Interviewer: The target is an acyl-CoA thioester hydrolase from Tindallia: MQPVHSAVKDYRFYHQIRVRYPEVDMQQIVFNANYLTYLDMAWVEYLRNIGLDYGELLKNHEFDSVVAKVTMEYKKPARYDEVLDIYVRVPKLGNKSIPIHFTVCKEGTEEIVLEGEIFHVSYDFEKELSCPIPAFVEEKIRLFEGF

The starting design is a 66-residue minibinder: MDDRARYIIRVHFSFNPDTGEATAEFELEFDDRTYTFSAEGRDPNADLDLEIALEKLDRYLRRFDS

Structure prediction before any mutation:
């Protein structure tokens, strides 16, 4: 069986986290819900890596989004004190949507813990409607991903 | 099983921000059995908290640990 190495070949960015005690059950296995938090954290760091401070963008009403779709497959558990490499990429962009692909590996290995996709939709919370991705956001993502 | 990798869990969540409709579907595969859980709601501001739904799933899965 081929390792899942090929999946991480397409990524240019990852964020590392260390699994902490509050994130695990009594058998020291990460609760499935905590992976959502890990993916969100890694997405914010992806944006920071390409020059976008999401907190400031939200504060200034320059870019906001809602999660419109989540698909996740949990393949192996992670345990207390393990370090996870959370790979993040955006393979394409829609007019309003940002599909984000994630692969979570145990540090320095091709051992996949989780594969997932989260679709963000650019959103205007004052109008309560989806809206086009701001051009400056789209440009930074396209430049980083090379499409 | 003693190895906590005994479950394959698939999550499918959708939210339409223009209508506020949300759905969640959770699939669990363990030994030739498939368990499916689903929820529906209407939430123009994403009040359906996927994290809370997964916490409930985690509580359900503990019934297989006994």

Where do they meet?

Designer: The binder's first strand pairs with the target strand running from Ala68 to Tyr74. The binder's helix lies against target Phe31, Asn32, Ala33 and Leu36. All the structures and binding changes here are computed, with nothing measured in a lab.

Interviewer: Does D58T reduce the binder's affinity for the target?

Designer: Yes, predicted affinity drops. Asp58, on the binder's helix, packs against target Phe31 and Asn32 and hydrogen-bonds to Asn32 and the backbone of Asn32 and Ala33. With threonine, no reliable pose emerges. A carboxylate suits the exposed backbone NH groups where a target helix begins, and a lone hydroxyl probably can't replace it.

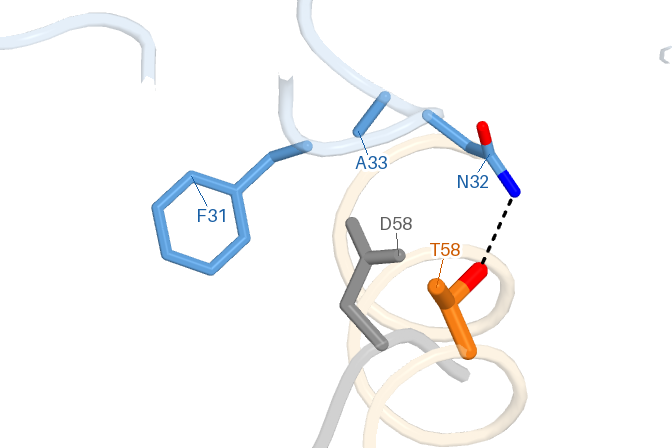
D58T beside target Phe31, Asn32 and Ala33, with the old side chain gray, the new one orange and target residues blue. The close-ups each come from a single predicted structure, whose polar contacts are dashed; a bond that most other predictions lack is treated as absent in the text.

Interviewer: Is E55D together with D58L likely to make the binder stickier?

Designer: No, likely less sticky, and the predicted placement is uncertain. Binder Glu55 only grazes target Ala33, while leucine at 58 can't make the aspartate's hydrogen bonds. I suspect the latter, but this pair doesn't separate the effects.

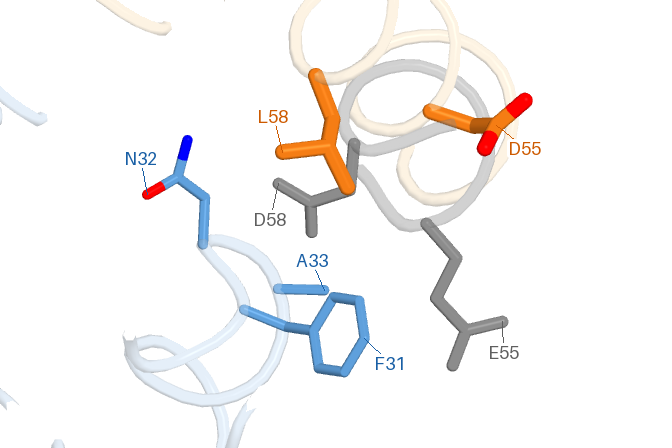
E55D and D58L near target Phe31, Asn32 and Ala33.

Interviewer: Would V11I help or hurt the interaction?

Designer: Neither, really, in the prediction. This binder strand residue keeps its backbone pairing and packing with target Met72. The larger isoleucine also reaches target Tyr74, with no evident benefit, so the starting design stays.

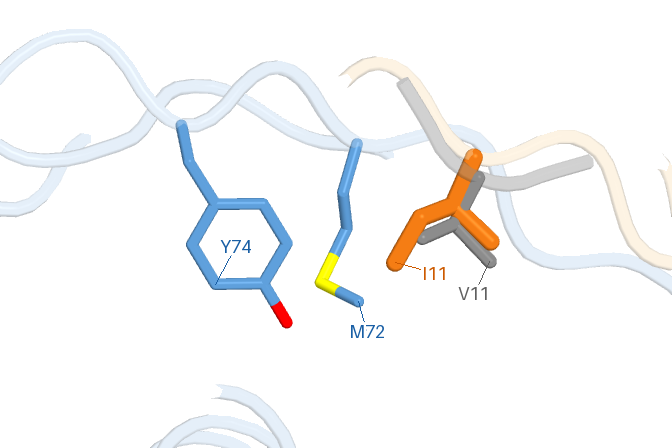
V11I with target Met72 and Tyr74.

Interviewer: Could D58L alone give the binder a tighter hold?

Designer: No, a looser hold is expected, again without a dependable pose. So this mutation does harm even without E55D. Leucine might cover target Phe31, but offers nothing to the polar groups of Asn32 and Ala33.

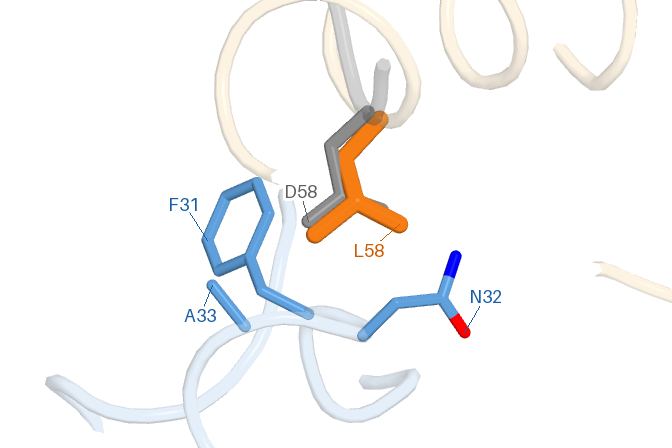
D58L laid onto the earlier design's pose, beside target Phe31, Asn32 and Ala33.

Interviewer: Explain what N45H does to binding.

Designer: It leaves predicted binding about the same. Position 45 is in a binder loop, where neither asparagine nor histidine makes lasting contact with the target.

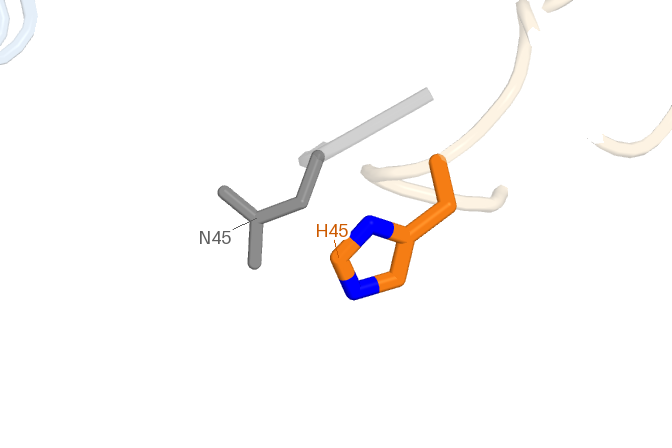
N45H, with the old binder laid onto the new pose and no target residue near enough to draw.

Interviewer: Does D3E reduce affinity?

Designer: No, computed affinity seems steady. The mutation lengthens an acidic side chain in the binder's opening loop, and neither version settles against the target.

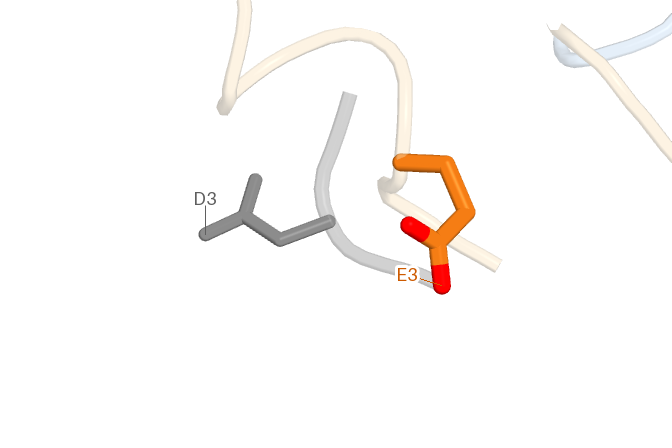
D3E, with the old binder laid onto the new pose and no target residue within drawing range.

Interviewer: Is H12E likely to make the binder stickier?

Designer: Yes, likely stickier, and this mutant becomes the best design so far. Histidine and glutamate at this position on the binder's pairing strand both just brush target Val70 and Thr71. The mutation adds a negative charge, but the contacts don't explain the gain.

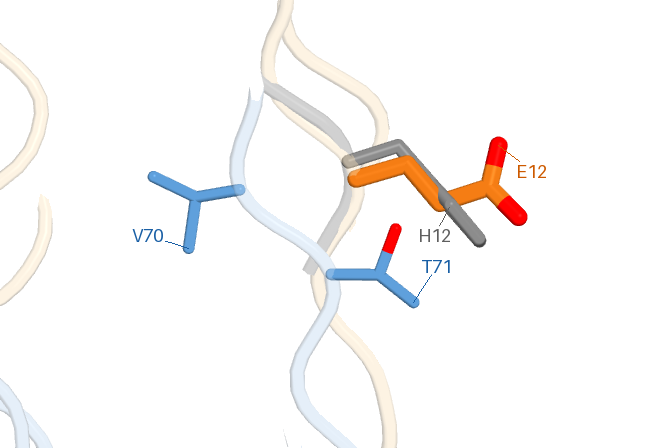
H12E next to target Val70 and Thr71.

Interviewer: With Glu12 in place, would I8S help or hurt?

Designer: It is predicted to hurt. Ile8, just before the binder's strand, packs against target Asn32 and Tyr74, whereas serine hardly reaches Tyr74. Binder Ile9 picks up packing with that tyrosine, but binder Glu51 loses its hydrogen bond to target Thr37. A small polar side chain probably covers the aromatic ring too poorly.

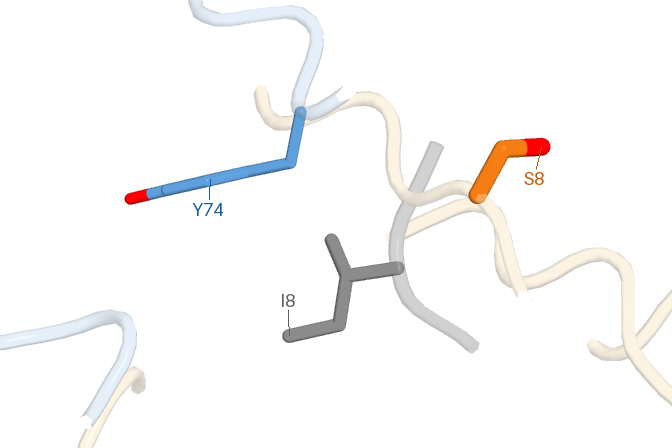
I8S near target Tyr74, with the old binder laid onto the new pose.

Interviewer: Could E51D give a tighter hold?

Designer: No, the modelled hold is looser. Glu51 reaches from the binder's helix to hydrogen-bond with target Thr37. Aspartate loses that bond and only skims target Ala33 and Leu36. It has the same charge but is one carbon shorter, which suggests that reach matters here.

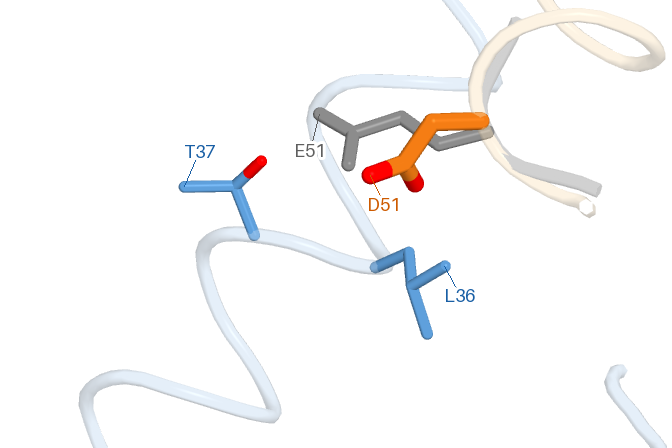
E51D facing target Leu36 and Thr37.

Interviewer: Explain what L50I does.

Designer: It leaves binding essentially unchanged in the prediction. Either side chain on the binder's helix packs against hydrophobic target Leu36 and Val70. Elsewhere, binder Glu12 gains a salt bridge with target Lys69, and binder Arg59 meets target Phe31. That bridge hints at why glutamate might suit position 12, but this mutant is no improvement and isn't kept.

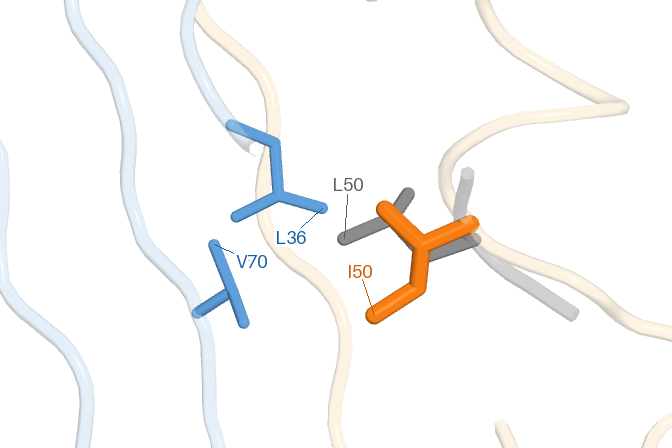
L50I against target Leu36 and Val70.

Interviewer: Does D2E reduce affinity?

Designer: No, predicted affinity holds steady. Asp2, in the binder's opening loop, has a backbone hydrogen bond to target Arg79, while the glutamate has no stable contact. That bond seems to contribute little.

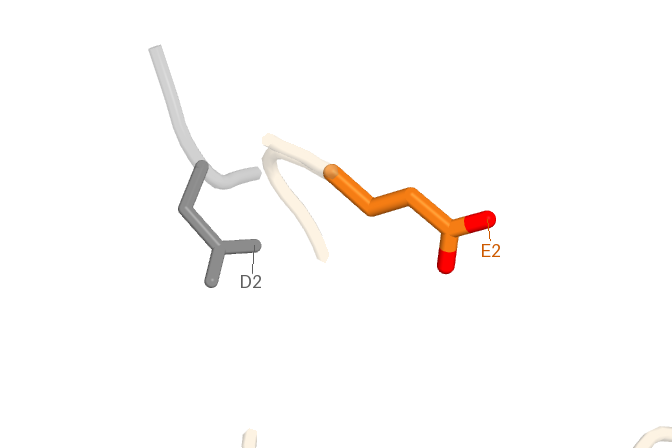
D2E, with no target residue close enough to show.

Interviewer: Is D58Y likely to make the binder stickier?

Designer: No, likely less sticky, with no trustworthy pose. Tyrosine could in principle stack on target Phe31, but its bulky, uncharged ring is probably a poor substitute for a compact carboxylate bonding to target Asn32 and Ala33.

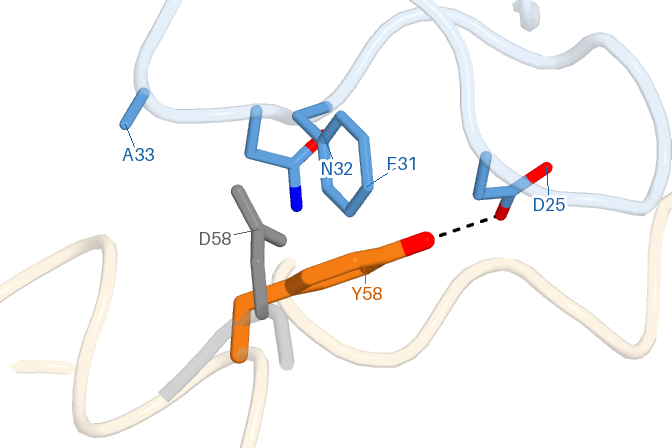
D58Y among target Asp25, Phe31, Asn32 and Ala33.

Interviewer: Would L50K help or hurt?

Designer: Hurt, according to the prediction, which no longer places the binder with confidence. Binder Leu50 rests on target Leu36 and Val70. Since isoleucine is tolerated, the likely trouble is putting a charge into hydrophobic surroundings.

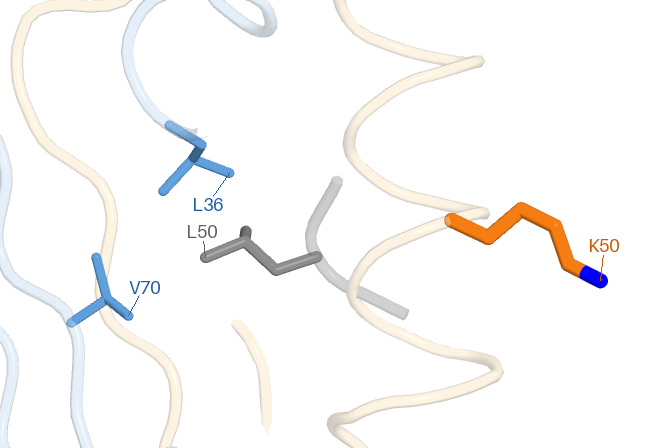
L50K laid onto the earlier design's pose, near target Leu36 and Val70.

Interviewer: Could D58L give a tighter hold now that the binder carries Glu12?

Designer: No, the predicted hold is far looser than that of the best design so far, and the pose is unresolved. Glu12 apparently can't compensate for removing the aspartate's hydrogen bonds to target Asn32 and Ala33.

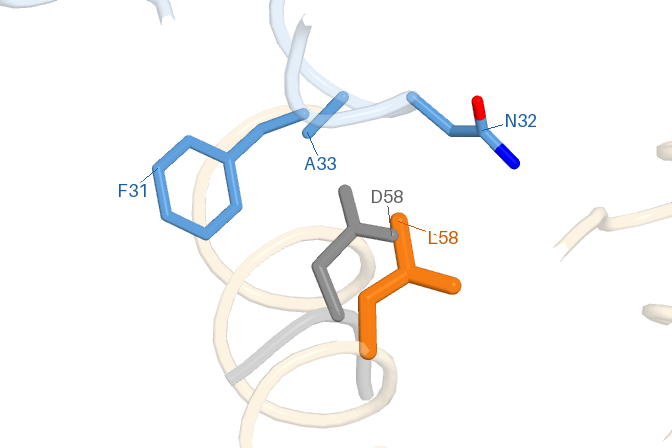
D58L in the Glu12 binder, beside target Phe31, Asn32 and Ala33.

Interviewer: Explain what L54F does to binding.

Designer: Computed binding stays much the same. Leu54, on the binder's helix, packs against target Ala33 and Leu36. Phenylalanine keeps Ala33 and trades Leu36 for Met72, while binder Val11 gains packing with target Tyr74. However, binder Glu51 loses its bond to target Thr37, and binder Asp58 loses contact with target Phe31 and the Asn32 backbone. The gains and losses may cancel, and leucine stays.

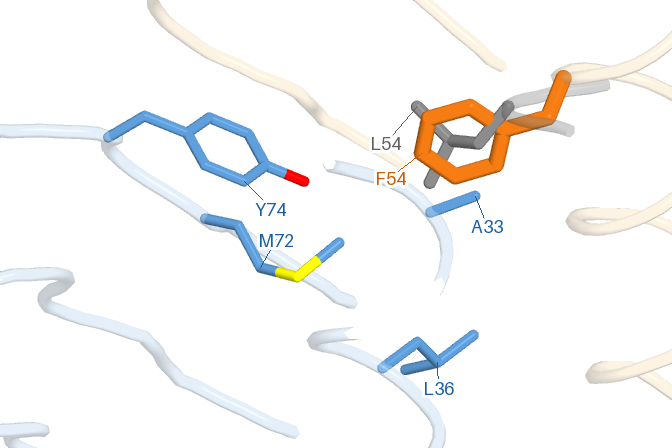
L54F with target Ala33, Leu36, Met72 and Tyr74.

Interviewer: Does P17I reduce affinity?

Designer: No, affinity seems steady in the model. Pro17, in the loop after the binder's pairing strand, packs against target Val66 and Tyr123. Isoleucine keeps both and adds target Val121, but binder Glu51 again loses its bond to target Thr37. The extra hydrophobic contact brings no net gain, so proline remains.

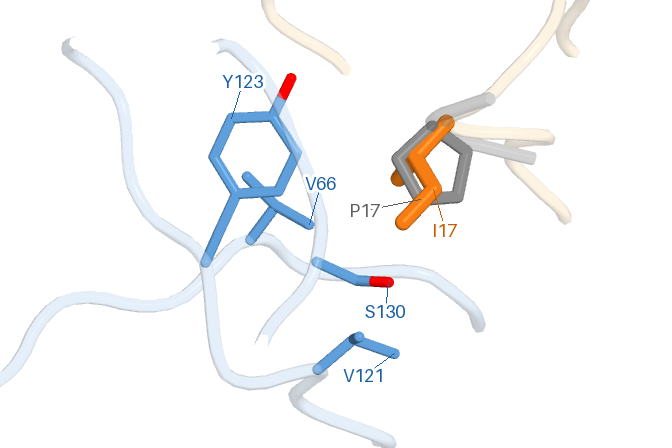
P17I near target Val66, Val121, Tyr123 and Ser130.

Interviewer: Is I9K likely to make the binder stickier?

Designer: Yes, likely stickier, making this the best design so far, with Glu12 and Lys9. Binder position 9 pairs with target Tyr74 through its backbone either way, and the lysine side chain finds no partner. Elsewhere, binder Ala5 gains packing and backbone pairing with target Lys75, and binder Leu54 meets target Asn32. Binder Ile8 loses contact with Asn32, and Asp58 with target Phe31 and the Ala33 backbone. The benefit may be indirect, coming from longer pairing along the target's edge.

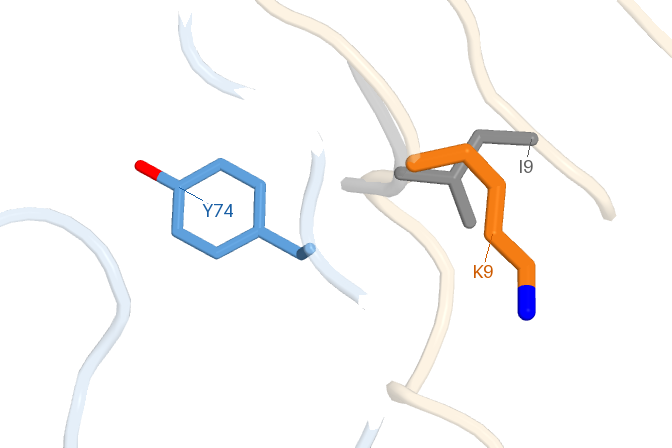
I9K alongside target Tyr74.

Interviewer: Would adding D47L and E51R together help or hurt?

Designer: They are predicted to help greatly, and both are kept. On the binder's helix, Asp47 scarcely meets target Val67, whereas leucine packs against it, a better match for a nonpolar side chain. Arg51 retains the glutamate's packing with target Leu36 and hydrogen bonding to Thr37, and adds a bond to the Ala33 backbone. That fits the idea that this position needs reach more than negative charge. Meanwhile, binder Val11 stops packing on target Met72, and binder Leu50 on target Leu36 and Val70. Neither mutation appears alone, so I can't divide the credit.

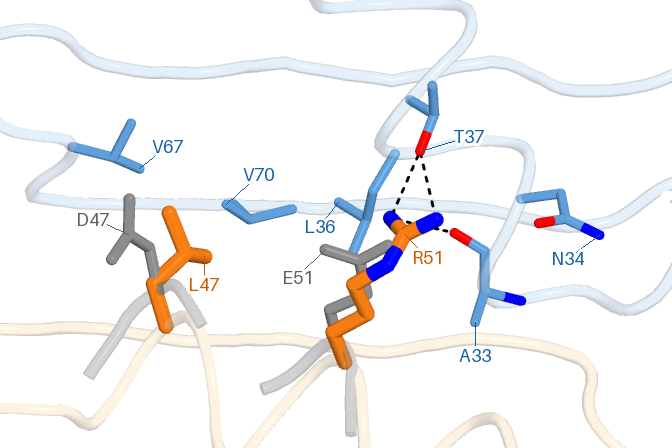
D47L and E51R with target Ala33, Asn34, Leu36, Thr37, Val67 and Val70.

Interviewer: Which design is best overall?

Designer: The one carrying I9K, H12E, D47L and E51R. It is predicted to bind far better than the starting design, with a confidently modelled interface.

Its sequence is: MDDRARYIKRVEFSFNPDTGEATAEFELEFDDRTYTFSAEGRDPNALLDLRIALEKLDRYLRRFDS

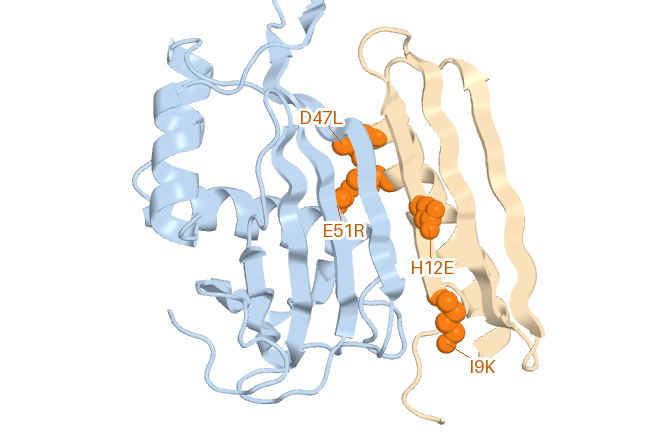
The whole final complex, with the target pale blue, the binder pale orange and side chains that differ from the start as orange spheres.

Interviewer: What does this target want from a binder?

Designer: The predictions favor a strand whose backbone pairs with the target's edge: binder positions 9, 11, 13 and 15 with target Tyr74, Met72, Val70 and Ala68, extended by binder Ala5 with target Lys75. Along it, they favor hydrophobic bulk at 8 against target Tyr74, lysine at 9 and glutamate at 12, though the reasons for those last two are uncertain. Binder Arg10 forms a salt bridge with target Glu73, as Arg62 does with target Asp25, but no mutant tests either.

On the binder's helix, they favor aspartate at 58 for the polar groups around target Asn32, and nonpolar side chains at 50 and 54. They also favor, as a pair, leucine at 47 against target Val67 and a long, hydrogen-bonding arginine at 51 reaching target Ala33 and Thr37.

They argue against serine at 8, lysine at 50, a short aspartate at 51, and threonine, leucine or tyrosine at 58. Extra hydrophobic bulk at 11, 17 or 54 brings no predicted gain, nor do the loop mutations at 2, 3 and 45.